Target, a beta-lactamase-inhibitor-like PepSY-like domain-containing protein from Bacteroidota (possibly one domain of it): MKYLKKIFRSPESRIPKSVKNGFLKHFPNATNIVWCKYPNLYEAMFYDEEIEKITRFDKSGKLLECRVNSSFSEIPSFVKANIDPGYEIMSSIVVYASDMMNYEFIVRDSELIRYSLIMDSLGNEIKLERL

Starting design, a 92-residue minibinder: MSSSSSSSRSKKLRTLKLLLRYLYYHVVKSKEVAEEVEELLKIVEEVEEEEEEEEDEEEIEKKIEFLIDAFLEIARRFFSEEELEELIEILQ

A model of the two together, with the target as the first chain:
């Protein structure tokens, strides 16, 4: 799957005031903020204290999605039990959107092929996609 | 003891980690380049631990410059010159 992505936009002057205000309301202590603009949304990568986050806002400043980098040890055991033990876990992300929570993993098989694995809050596999 | 120089190194390492993870999640497709990014991320985390333990500051500065250069060599494969200039500015 290929996405057209706009590259990093460090100058805050290119980000609408409504978006910057919405961001600061949710994340007043954010550091290392890096912005990306897409056709219909704004994405910020940053640290909230010591936690890496990626968030997406619409042009009005509404928070659409919050992706939280997590250690695998913090993922519930019932979720981990449903992951094929043949995979190596390369990253663990908790995704909050629309009052829902999902888990996203980047996993790697013995041939070093990477996959995006998405699981719901109950530990059910939603999607497994080769990267 | 200068908090500005330690703060500057910490800021560069944290920003570099964010950028390397962006490449890993959203840009890189080949397993060979993905392995390069994985190795750089591992080194960034090791250098972060060295910075926190206040080890040799000169050696740490050299490692950070190496990591920035290595990141930019990977990024050059995917981004235009204008985009690379933005990345360099972000890593100031």
């Amino acid at each position: 799957m290929k996405y057209l992505k706009k590259i990093f936009r460090s100058p805050e002057s290119r980000i609408p005031k409504s978006v910057k205000n919405g961001f600061l309301k949710h994340f007043p202590n954010a550091t290392n903020i890096v912005w990306c603009k897409y056709p219909n949304l704004y994405e910020a990568m940053f640290y909230d204290e010591e936690i890496e986050k990626i968030t997406r806002f619409d042009k009005s400043g509404k928070l659409l999605e919050c992706r939280v980098n997590s250690s695998f040890s913090e993922i519930p055991s019932f979720v981990k039990a449903n992951i094929d033990p043949g995979y190596e876990i390369m990253s663990s992300i908790v995704v909050y959107a629309s009052d829902m929570m999902n888990y996203e993993f980047i996993v790697r098989d013995s041939e070093l092929i990477r996959y995006s694995l998405i699981m719901d809050s109950l530990g059910n596999e939603i999607k497994l996609e080769r990267l | 003891m200068s908090s500005s120089s330690s703060s500057s190194r910490s800021k560069k390492l944290r920003t570099l980690k964010l950028l390397l993870r962006y490449l890993y999640y959203h840009v890189v497709k080949s397993k060979e380049v993905a392995e390069e990014v994985e190795e750089l991320l591992k080194i960034v985390e090791e250098v972060e631990e060295e910075e926190e333990e206040e080890e040799d500051e000169e050696e740490i500065e050299k490692k950070i410059e190496f990591l920035i250069d290595a990141f930019l060599e990977i990024a050059r494969r995917f981004f235009s010159e204008e985009e690379l200039e933005e990345l360099i500015e972000i890593l100031q």

The site was formed largely by the target's strands. Binder helix 1 ran from the target's Asn32, Tyr47 and acidic Glu50 and Glu52, past Met45, to a nonpolar patch around Ile93 and Ile106. The following loop and helix 2 met the target's Arg114, while helix 4 lay against its Ile7, Phe8 and Val34. All structures and binding effects here were model predictions, and experiments might show otherwise.

In the event of K17W/I90R, predicted affinity for the target fell sharply. The binder's Lys17 had formed a salt bridge with target Glu52, which the uncharged tryptophan reduced to a hydrogen bond. In helix 4, Ile90 had rested on target Val34, whereas arginine bonded to the backbone of target Ile33. The pose shifted, and either the lost charge pair or the lost nonpolar contact could have been responsible.

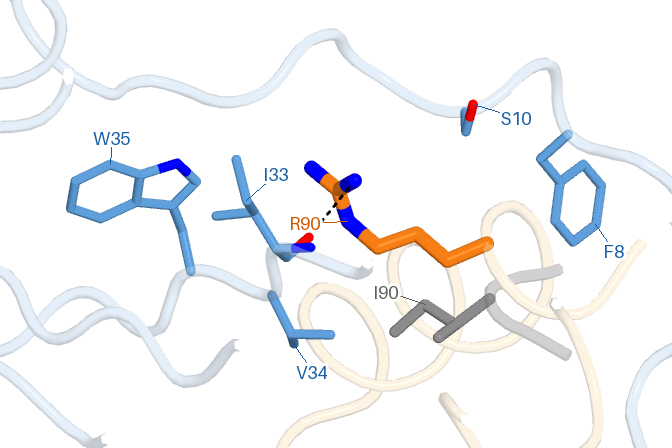
I90R near target Phe8, Ile33 and Val34, with the old side chain gray, the new one orange and target residues blue. The close-ups each come from a single predicted structure, whose polar contacts are dashed; the description keeps to bonds found in a majority of the models.

For this binder, K17R/K29R/E38P helped predicted binding. Arg17 kept the salt bridge to target Glu52 and also lay against that side chain. In the loop, Lys29 had only grazed the target, but the longer arginine paired with its Glu129, bonded to the Arg130 backbone and leaned on Leu131. Pro38 in helix 2 gave up the glutamate's contacts with target Met90 and Arg108. The new loop contacts plausibly outweighed that loss, though no mutation was tested alone. This mutant became the working design.

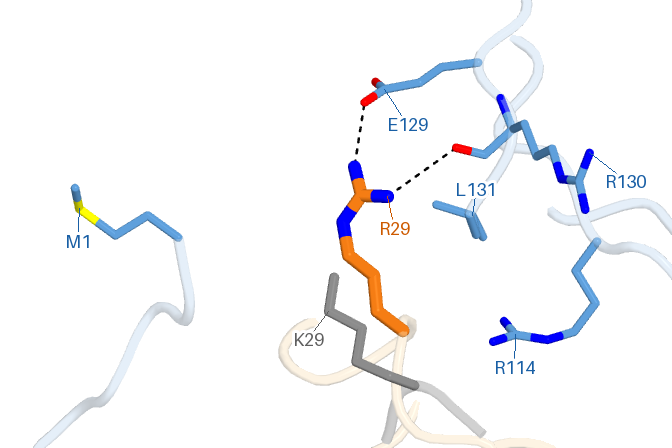
K29R beside target Arg114, Glu129, Arg130 and Leu131.

Against the target, Y22K/R29Y/E86N made for a much worse binder in the model. Lys22 in helix 1 kept the tyrosine's contact with target Met45 and reached its Phe8, Tyr38 and Glu43. However, Tyr29 lost the arginine's hold on target Glu129, Arg130 and Leu131, and Asn86 in helix 4 let go of target Ile7 and Phe8. The pose moved, perhaps because the loop and helix 4 had loosened together.

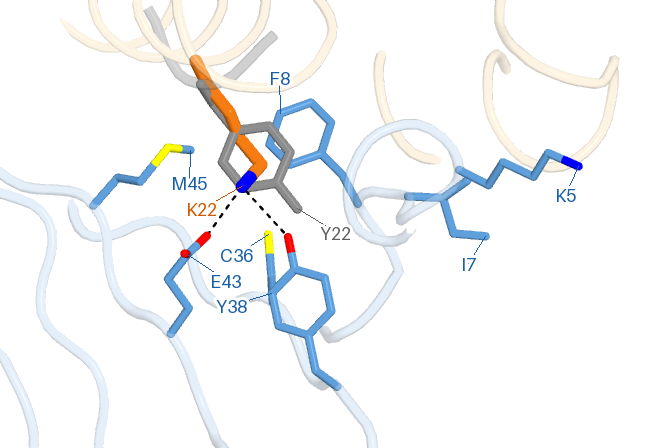
Y22K among target Phe8, Tyr38, Glu43 and Met45.

With H26E/V28K in place, predicted binding was stronger than for the working design. His26, at the end of helix 1, had hardly met the target. Glutamate there touched target Leu4 and formed a salt bridge with Lys6, although it sat near the like-charged Glu43. Lys28 kept the valine's backbone bond to target Arg114 and its contact with Leu131, and its longer chain also reached Ile106. Either mutation could have supplied the gain, and both were carried forward in the new working design.

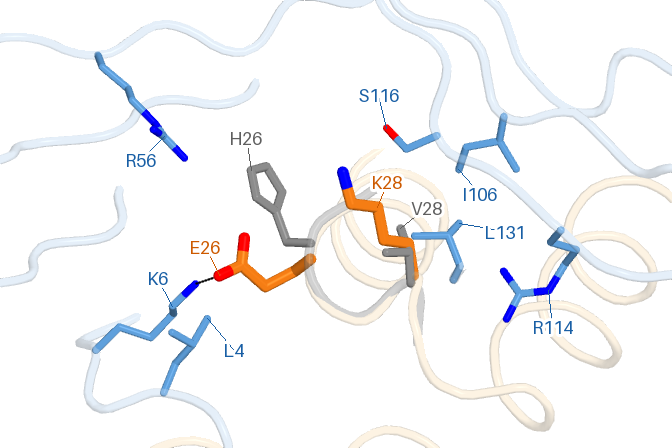
H26E and V28K with target Leu4, Lys6, Ile106, Arg114 and Leu131.

In the event of E26T/E86R, computed affinity stayed about level. Thr26 lost the contacts with target Leu4 and Lys6, but also removed the negative charge near its Glu43, so the effects may have cancelled. Arg86 still lay against target Phe8, without the glutamate's bond to that residue's backbone. Neither binder glutamate appeared essential, and the working design was kept.

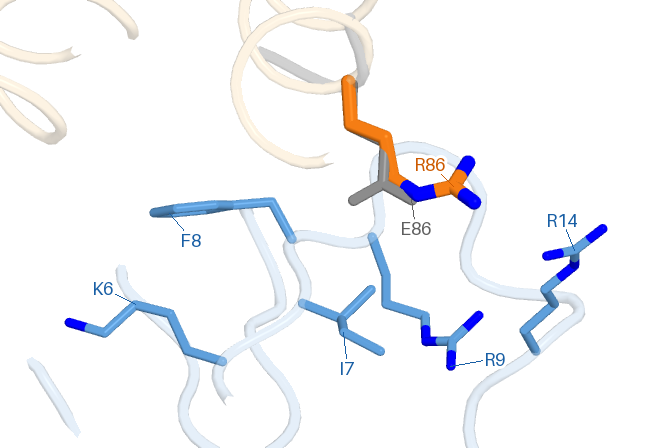
E86R near target Ile7, Phe8 and Arg9.

For this binder, L18I/R21S hindered predicted binding. Leu18, in the middle of helix 1, had nestled among target Asn32, Met45, Phe46, Tyr47 and Glu52, and the differently branched isoleucine kept all but Asn32. Ser21 offered target Glu52 a hydrogen bond in place of a salt bridge and no longer reached Asn69. The binder's Arg17 also lost its bridge to Glu52, so weaker charge pairing was a likely contributor.

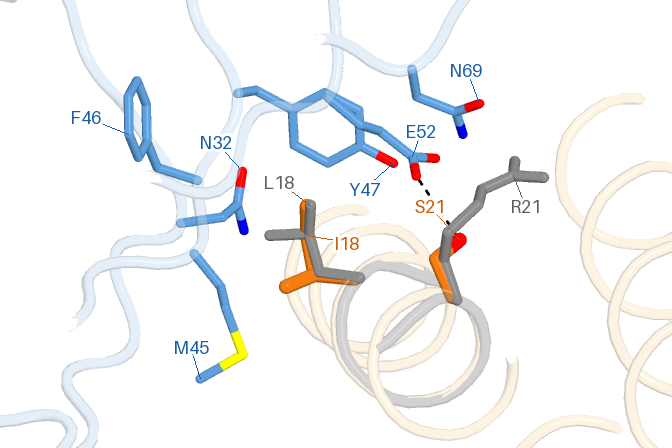
L18I and R21S facing target Asn32, Met45, Tyr47, Glu52 and Asn69.

Against the target, R17T/V27F made for an essentially unchanged binder in the prediction. Threonine was too short to keep the arginine's hydrogen bond to target Tyr47 or its salt bridge to Glu52. In the loop, Phe27 rested on target Tyr3, as valine had. The larger ring may have compensated, but the contacts did not clearly explain why the losses cost so little. Neither mutation was kept.

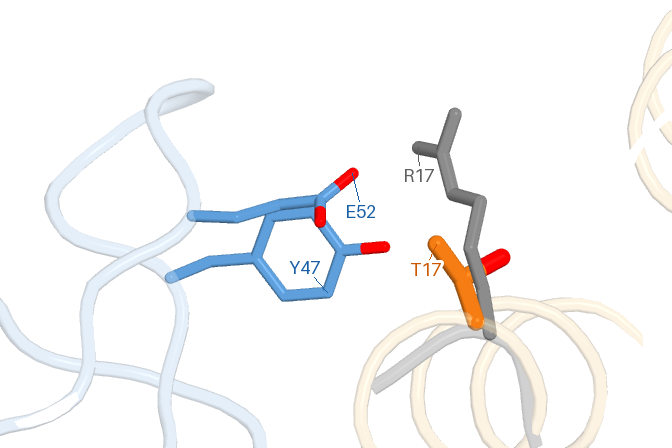
R17T beside target Tyr47 and Glu52.

With R14E/E86K in place, predicted binding was far weaker than for the working design, and the binder could not be placed reliably. Arg14 in helix 1 had bonded to target Thr31 and Asn32, lain along Tyr47 and paired with Glu50. A glutamate would face that acidic residue with the same charge. Lys86 also removed the side chain that had bonded to the target's Phe8 backbone, but arginine had been tolerated there, making position 14 the likelier cause.

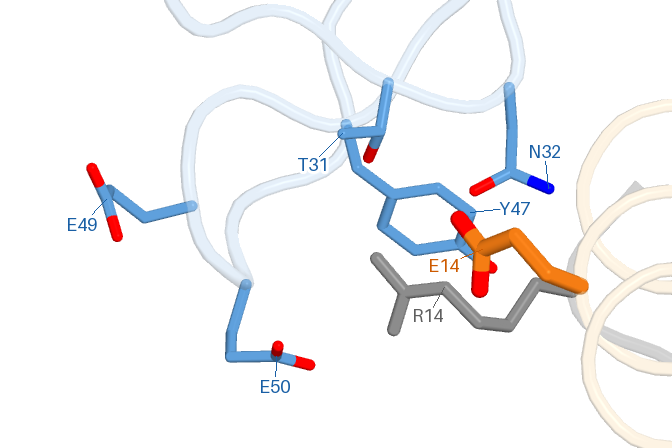
R14E, overlaid on the earlier design's pose, near target Thr31, Asn32, Tyr47 and Glu50.

In the event of Y22K/E83D/E86N, predicted affinity hardly moved. Tyr22 had lain against target Lys6, Phe8, Glu43 and Met45 and hydrogen-bonded to Glu43. Lysine kept Met45, paired with Glu43 and bonded to Tyr38, though it came close to the positive Lys6. In helix 4, Asp83 moved from target Lys6 to Ile7 and Phe8, and Asn86 preserved the bond to the Phe8 backbone. Lysine at 22 was thus tolerable in this company, but the working design stayed as it was.

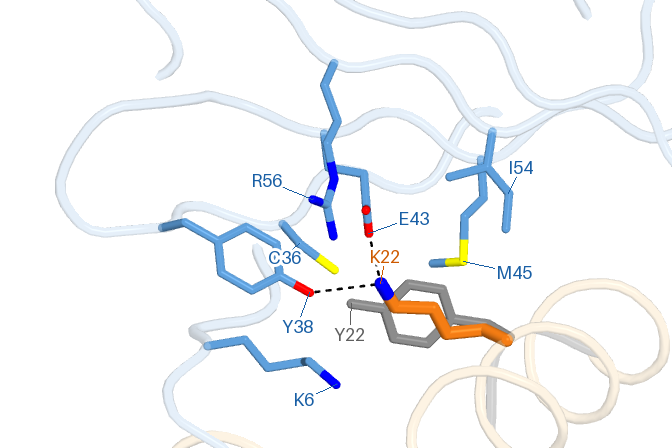
Y22K with target Lys6, Tyr38, Glu43 and Met45.

For this binder, K11H/R14K/K28L greatly hindered modelled binding. His11 in helix 1 kept the backbone bond to target Asn32 and added side-chain contact with it. Lys14 stayed on target Tyr47 but lost Thr31, Asn32 and Glu50, suggesting that positive charge could not replace arginine's reach and branched hydrogen-bonding tip. Leu28 made no lasting contact, and the neighbouring Arg29 lost target Arg114 and Glu129, so the damage may have come from either end of the interface.

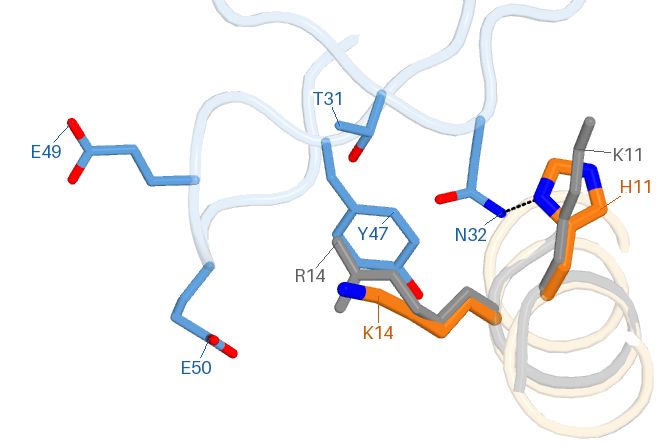
R14K and K11H near target Thr31, Asn32, Tyr47 and Glu50.

Against the target, R14Q/Y22K/I90V made for a far worse predicted binder. Gln14 held on to target Asn32 and Tyr47 but lost the Thr31 bond and, being neutral, the Glu50 salt bridge. Lys22 again engaged target Tyr38, Glu43 and Met45, while the smaller Val90 kept target Arg9 but lost Val34. Since Lys22 had been tolerated once, the loss of Arg14 was the stronger suspect, though Val90 could have contributed.

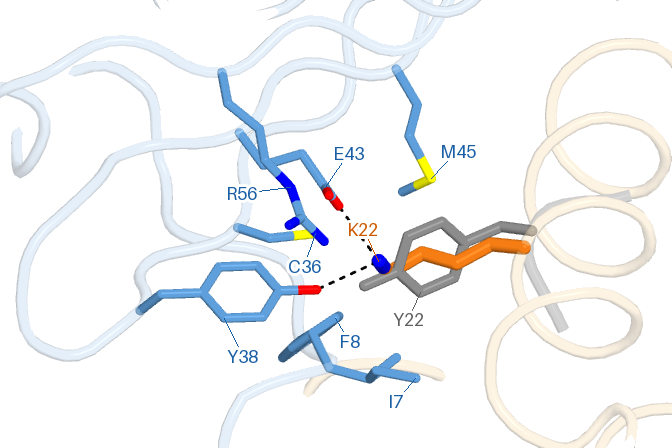
Y22K amid target Ile7, Cys36, Tyr38, Glu43 and Met45.

With R17V/Y22Q in place, computed binding was weaker than for the working design. Val17 made only glancing contact with target Tyr47 and Glu52, both of which the arginine had bonded to. Gln22 kept the hydrogen bond to target Glu43 and the contact with Met45, but lost Lys6 and Phe8. A short side chain at 17 had been tolerated before, which pointed tentatively to the missing aromatic ring.

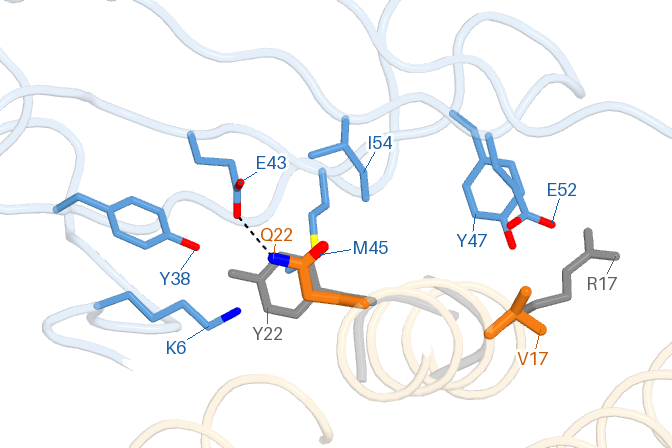
Y22Q and R17V with target Lys6, Glu43, Met45, Tyr47 and Glu52.

In the event of Y22K/K28L/E57P, predicted affinity dropped steeply. Lys22 paired with target Glu43 but lay near the like-charged Arg56. Leu28 kept target Ile106 and Arg114 while trading Leu131 for Met90, and the binder's Arg29 again lost Arg114 and Glu129, pairing with Glu104 instead. Position 57 in helix 3 had no stable target contact before or after, though proline could have strained that helix. The rearranged loop was one possible cause among several.

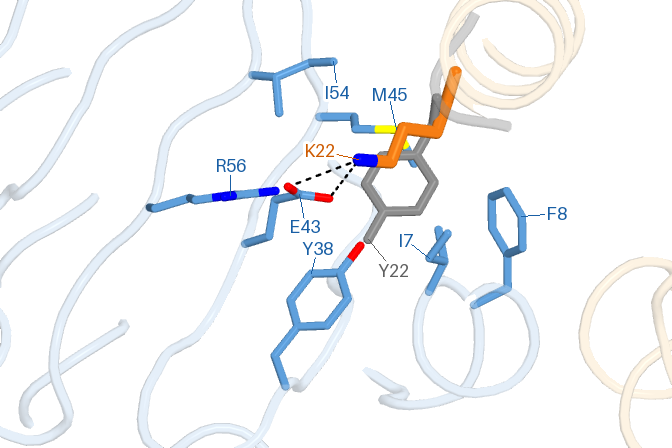
Y22K near target Phe8, Glu43, Met45 and Arg56.

For this binder, R14I/R21Q severely hindered predicted binding, leaving no trustworthy binding mode. Isoleucine could supply neither Arg14's side-chain bonds to target Thr31 and Asn32 nor its salt bridge to Glu50. Glutamine removed the charge with which Arg21 had paired with target Glu52. Losing both arginines probably left this acidic edge of the site poorly matched.

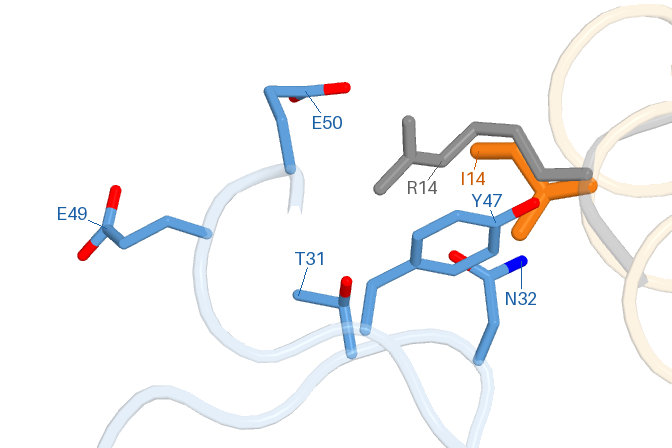
R14I, superimposed on the earlier design's pose, beside target Thr31, Asn32, Tyr47 and Glu50.

Against the target, L18G/V27A made for a much worse binder in the model, with no dependable placement. Glycine removed the side chain that had filled the space by target Met45, Phe46 and Tyr47, and it also tends to destabilize helices. Alanine shortened the loop residue that had touched target Tyr3. The more extensive contacts of Leu18 made it the more probable source of the loss.

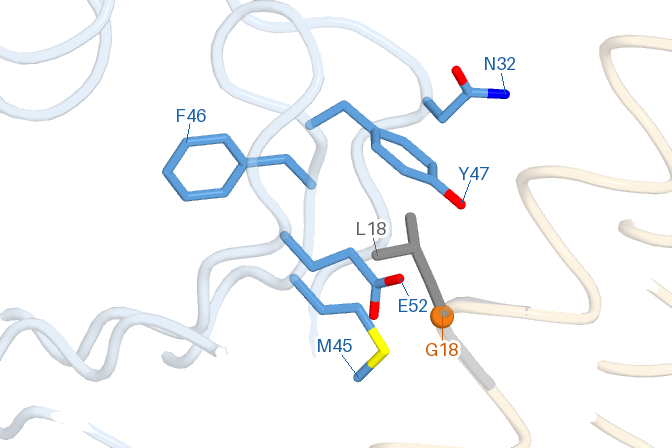
L18G, placed on the earlier design's pose, facing target Met45, Phe46 and Tyr47.

With K28E/F78L/L87S in place, predicted binding was much weaker than for the working design. Glu28 formed a salt bridge with target Arg114 but gave up Ile106, Leu131 and the backbone bond, and the binder's Arg29 lost target Glu129. Leu78 in helix 3 no longer reached target Tyr3, and Ser87 in helix 4 met target Phe8 with a small polar side chain. The new charge pair apparently could not repay these losses.

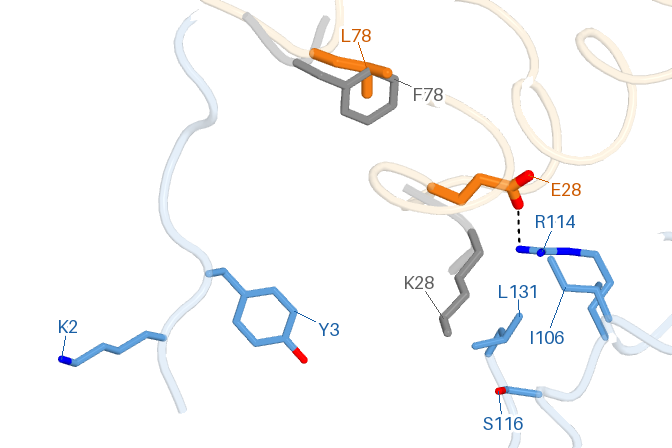
K28E and F78L with target Tyr3, Ile106, Arg114 and Leu131.

In the event of Y22E/E86Q, modelled affinity fell heavily and the binder's position became uncertain. Glutamate at 22 removed the ring that had covered target Phe8 and Met45, and would put a negative charge next to target Glu43. Gln86 replaced the glutamate bonded to the target's Phe8 backbone. Because the similar asparagine had been tolerated there, repulsion at 22 seemed the better explanation.

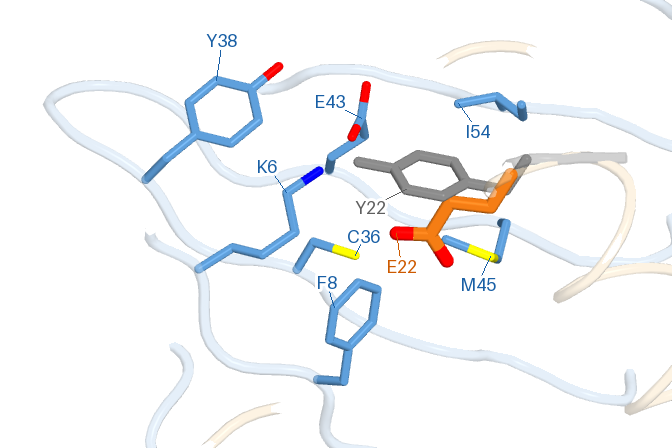
Y22E, laid onto the earlier design's pose, near target Lys6, Phe8, Glu43 and Met45.

For this binder, Y22L/F79Y hindered predicted binding. Leu22 retained only target Met45, losing Lys6, Phe8 and the hydrogen bond to Glu43. Tyr79, in the loop before helix 4, kept the phenylalanine's contact with target Phe8 and added Leu4. Since position 79 lost no contacts, the result suggested that a purely nonpolar side chain at 22 was not enough.

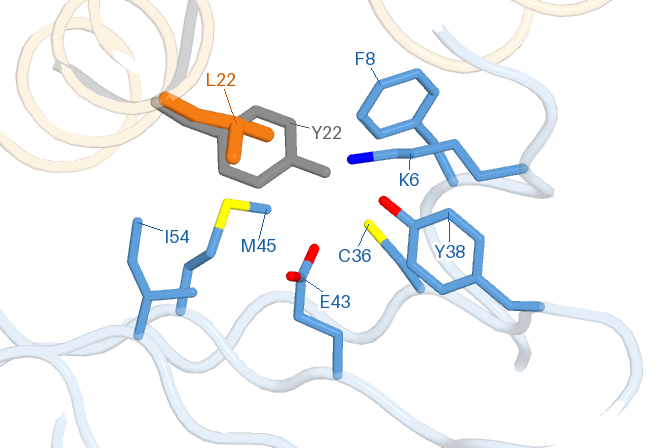
Y22L among target Lys6, Phe8, Glu43 and Met45.

The best design overall carried K17R/H26E/V28K/K29R/E38P, had a confidently modelled interface and was predicted to bind far better than the start. Its sequence was: MSSSSSSSRSKKLRTLRLLLRYLYYEVKRSKEVAEEVPELLKIVEEVEEEEEEEEDEEEIEKKIEFLIDAFLEIARRFFSEEELEELIEILQ

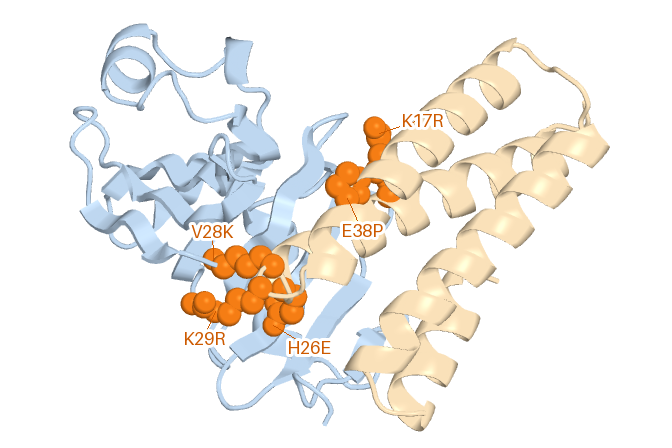
The whole final complex, with the target pale blue, the binder pale orange and side chains that differ from the start as orange spheres.

The predictions favored an interface carried by helix 1 and the loop after it, with the caveat that mutations were always tested in combination. At binder position 14 they favored arginine, spanning target Thr31, Asn32, Tyr47 and Glu50, and every mutant that replaced it fared far worse. They also favored leucine at 18 against target Met45, Phe46 and Tyr47, and arginine at 21 for target Glu52. Tyrosine at 22 combined nonpolar bulk with a hydrogen bond to target Glu43, and lysine matched it in only one combination.

In the loop, the preference was for long, positive side chains: Lys28 across target Ile106 and Leu131, and Arg29 reaching target Glu129. The binder's nonpolar Phe78, Leu87 and Ile90 appeared worth keeping against target Tyr3, Phe8 and Val34, while positions 17, 26 and 86 allowed more variety. The predictions argued against acidic residues at 14, 22 or 28, against removing the side chain at 18, and against stripping positive charge from the face that met target Glu50 and Glu52.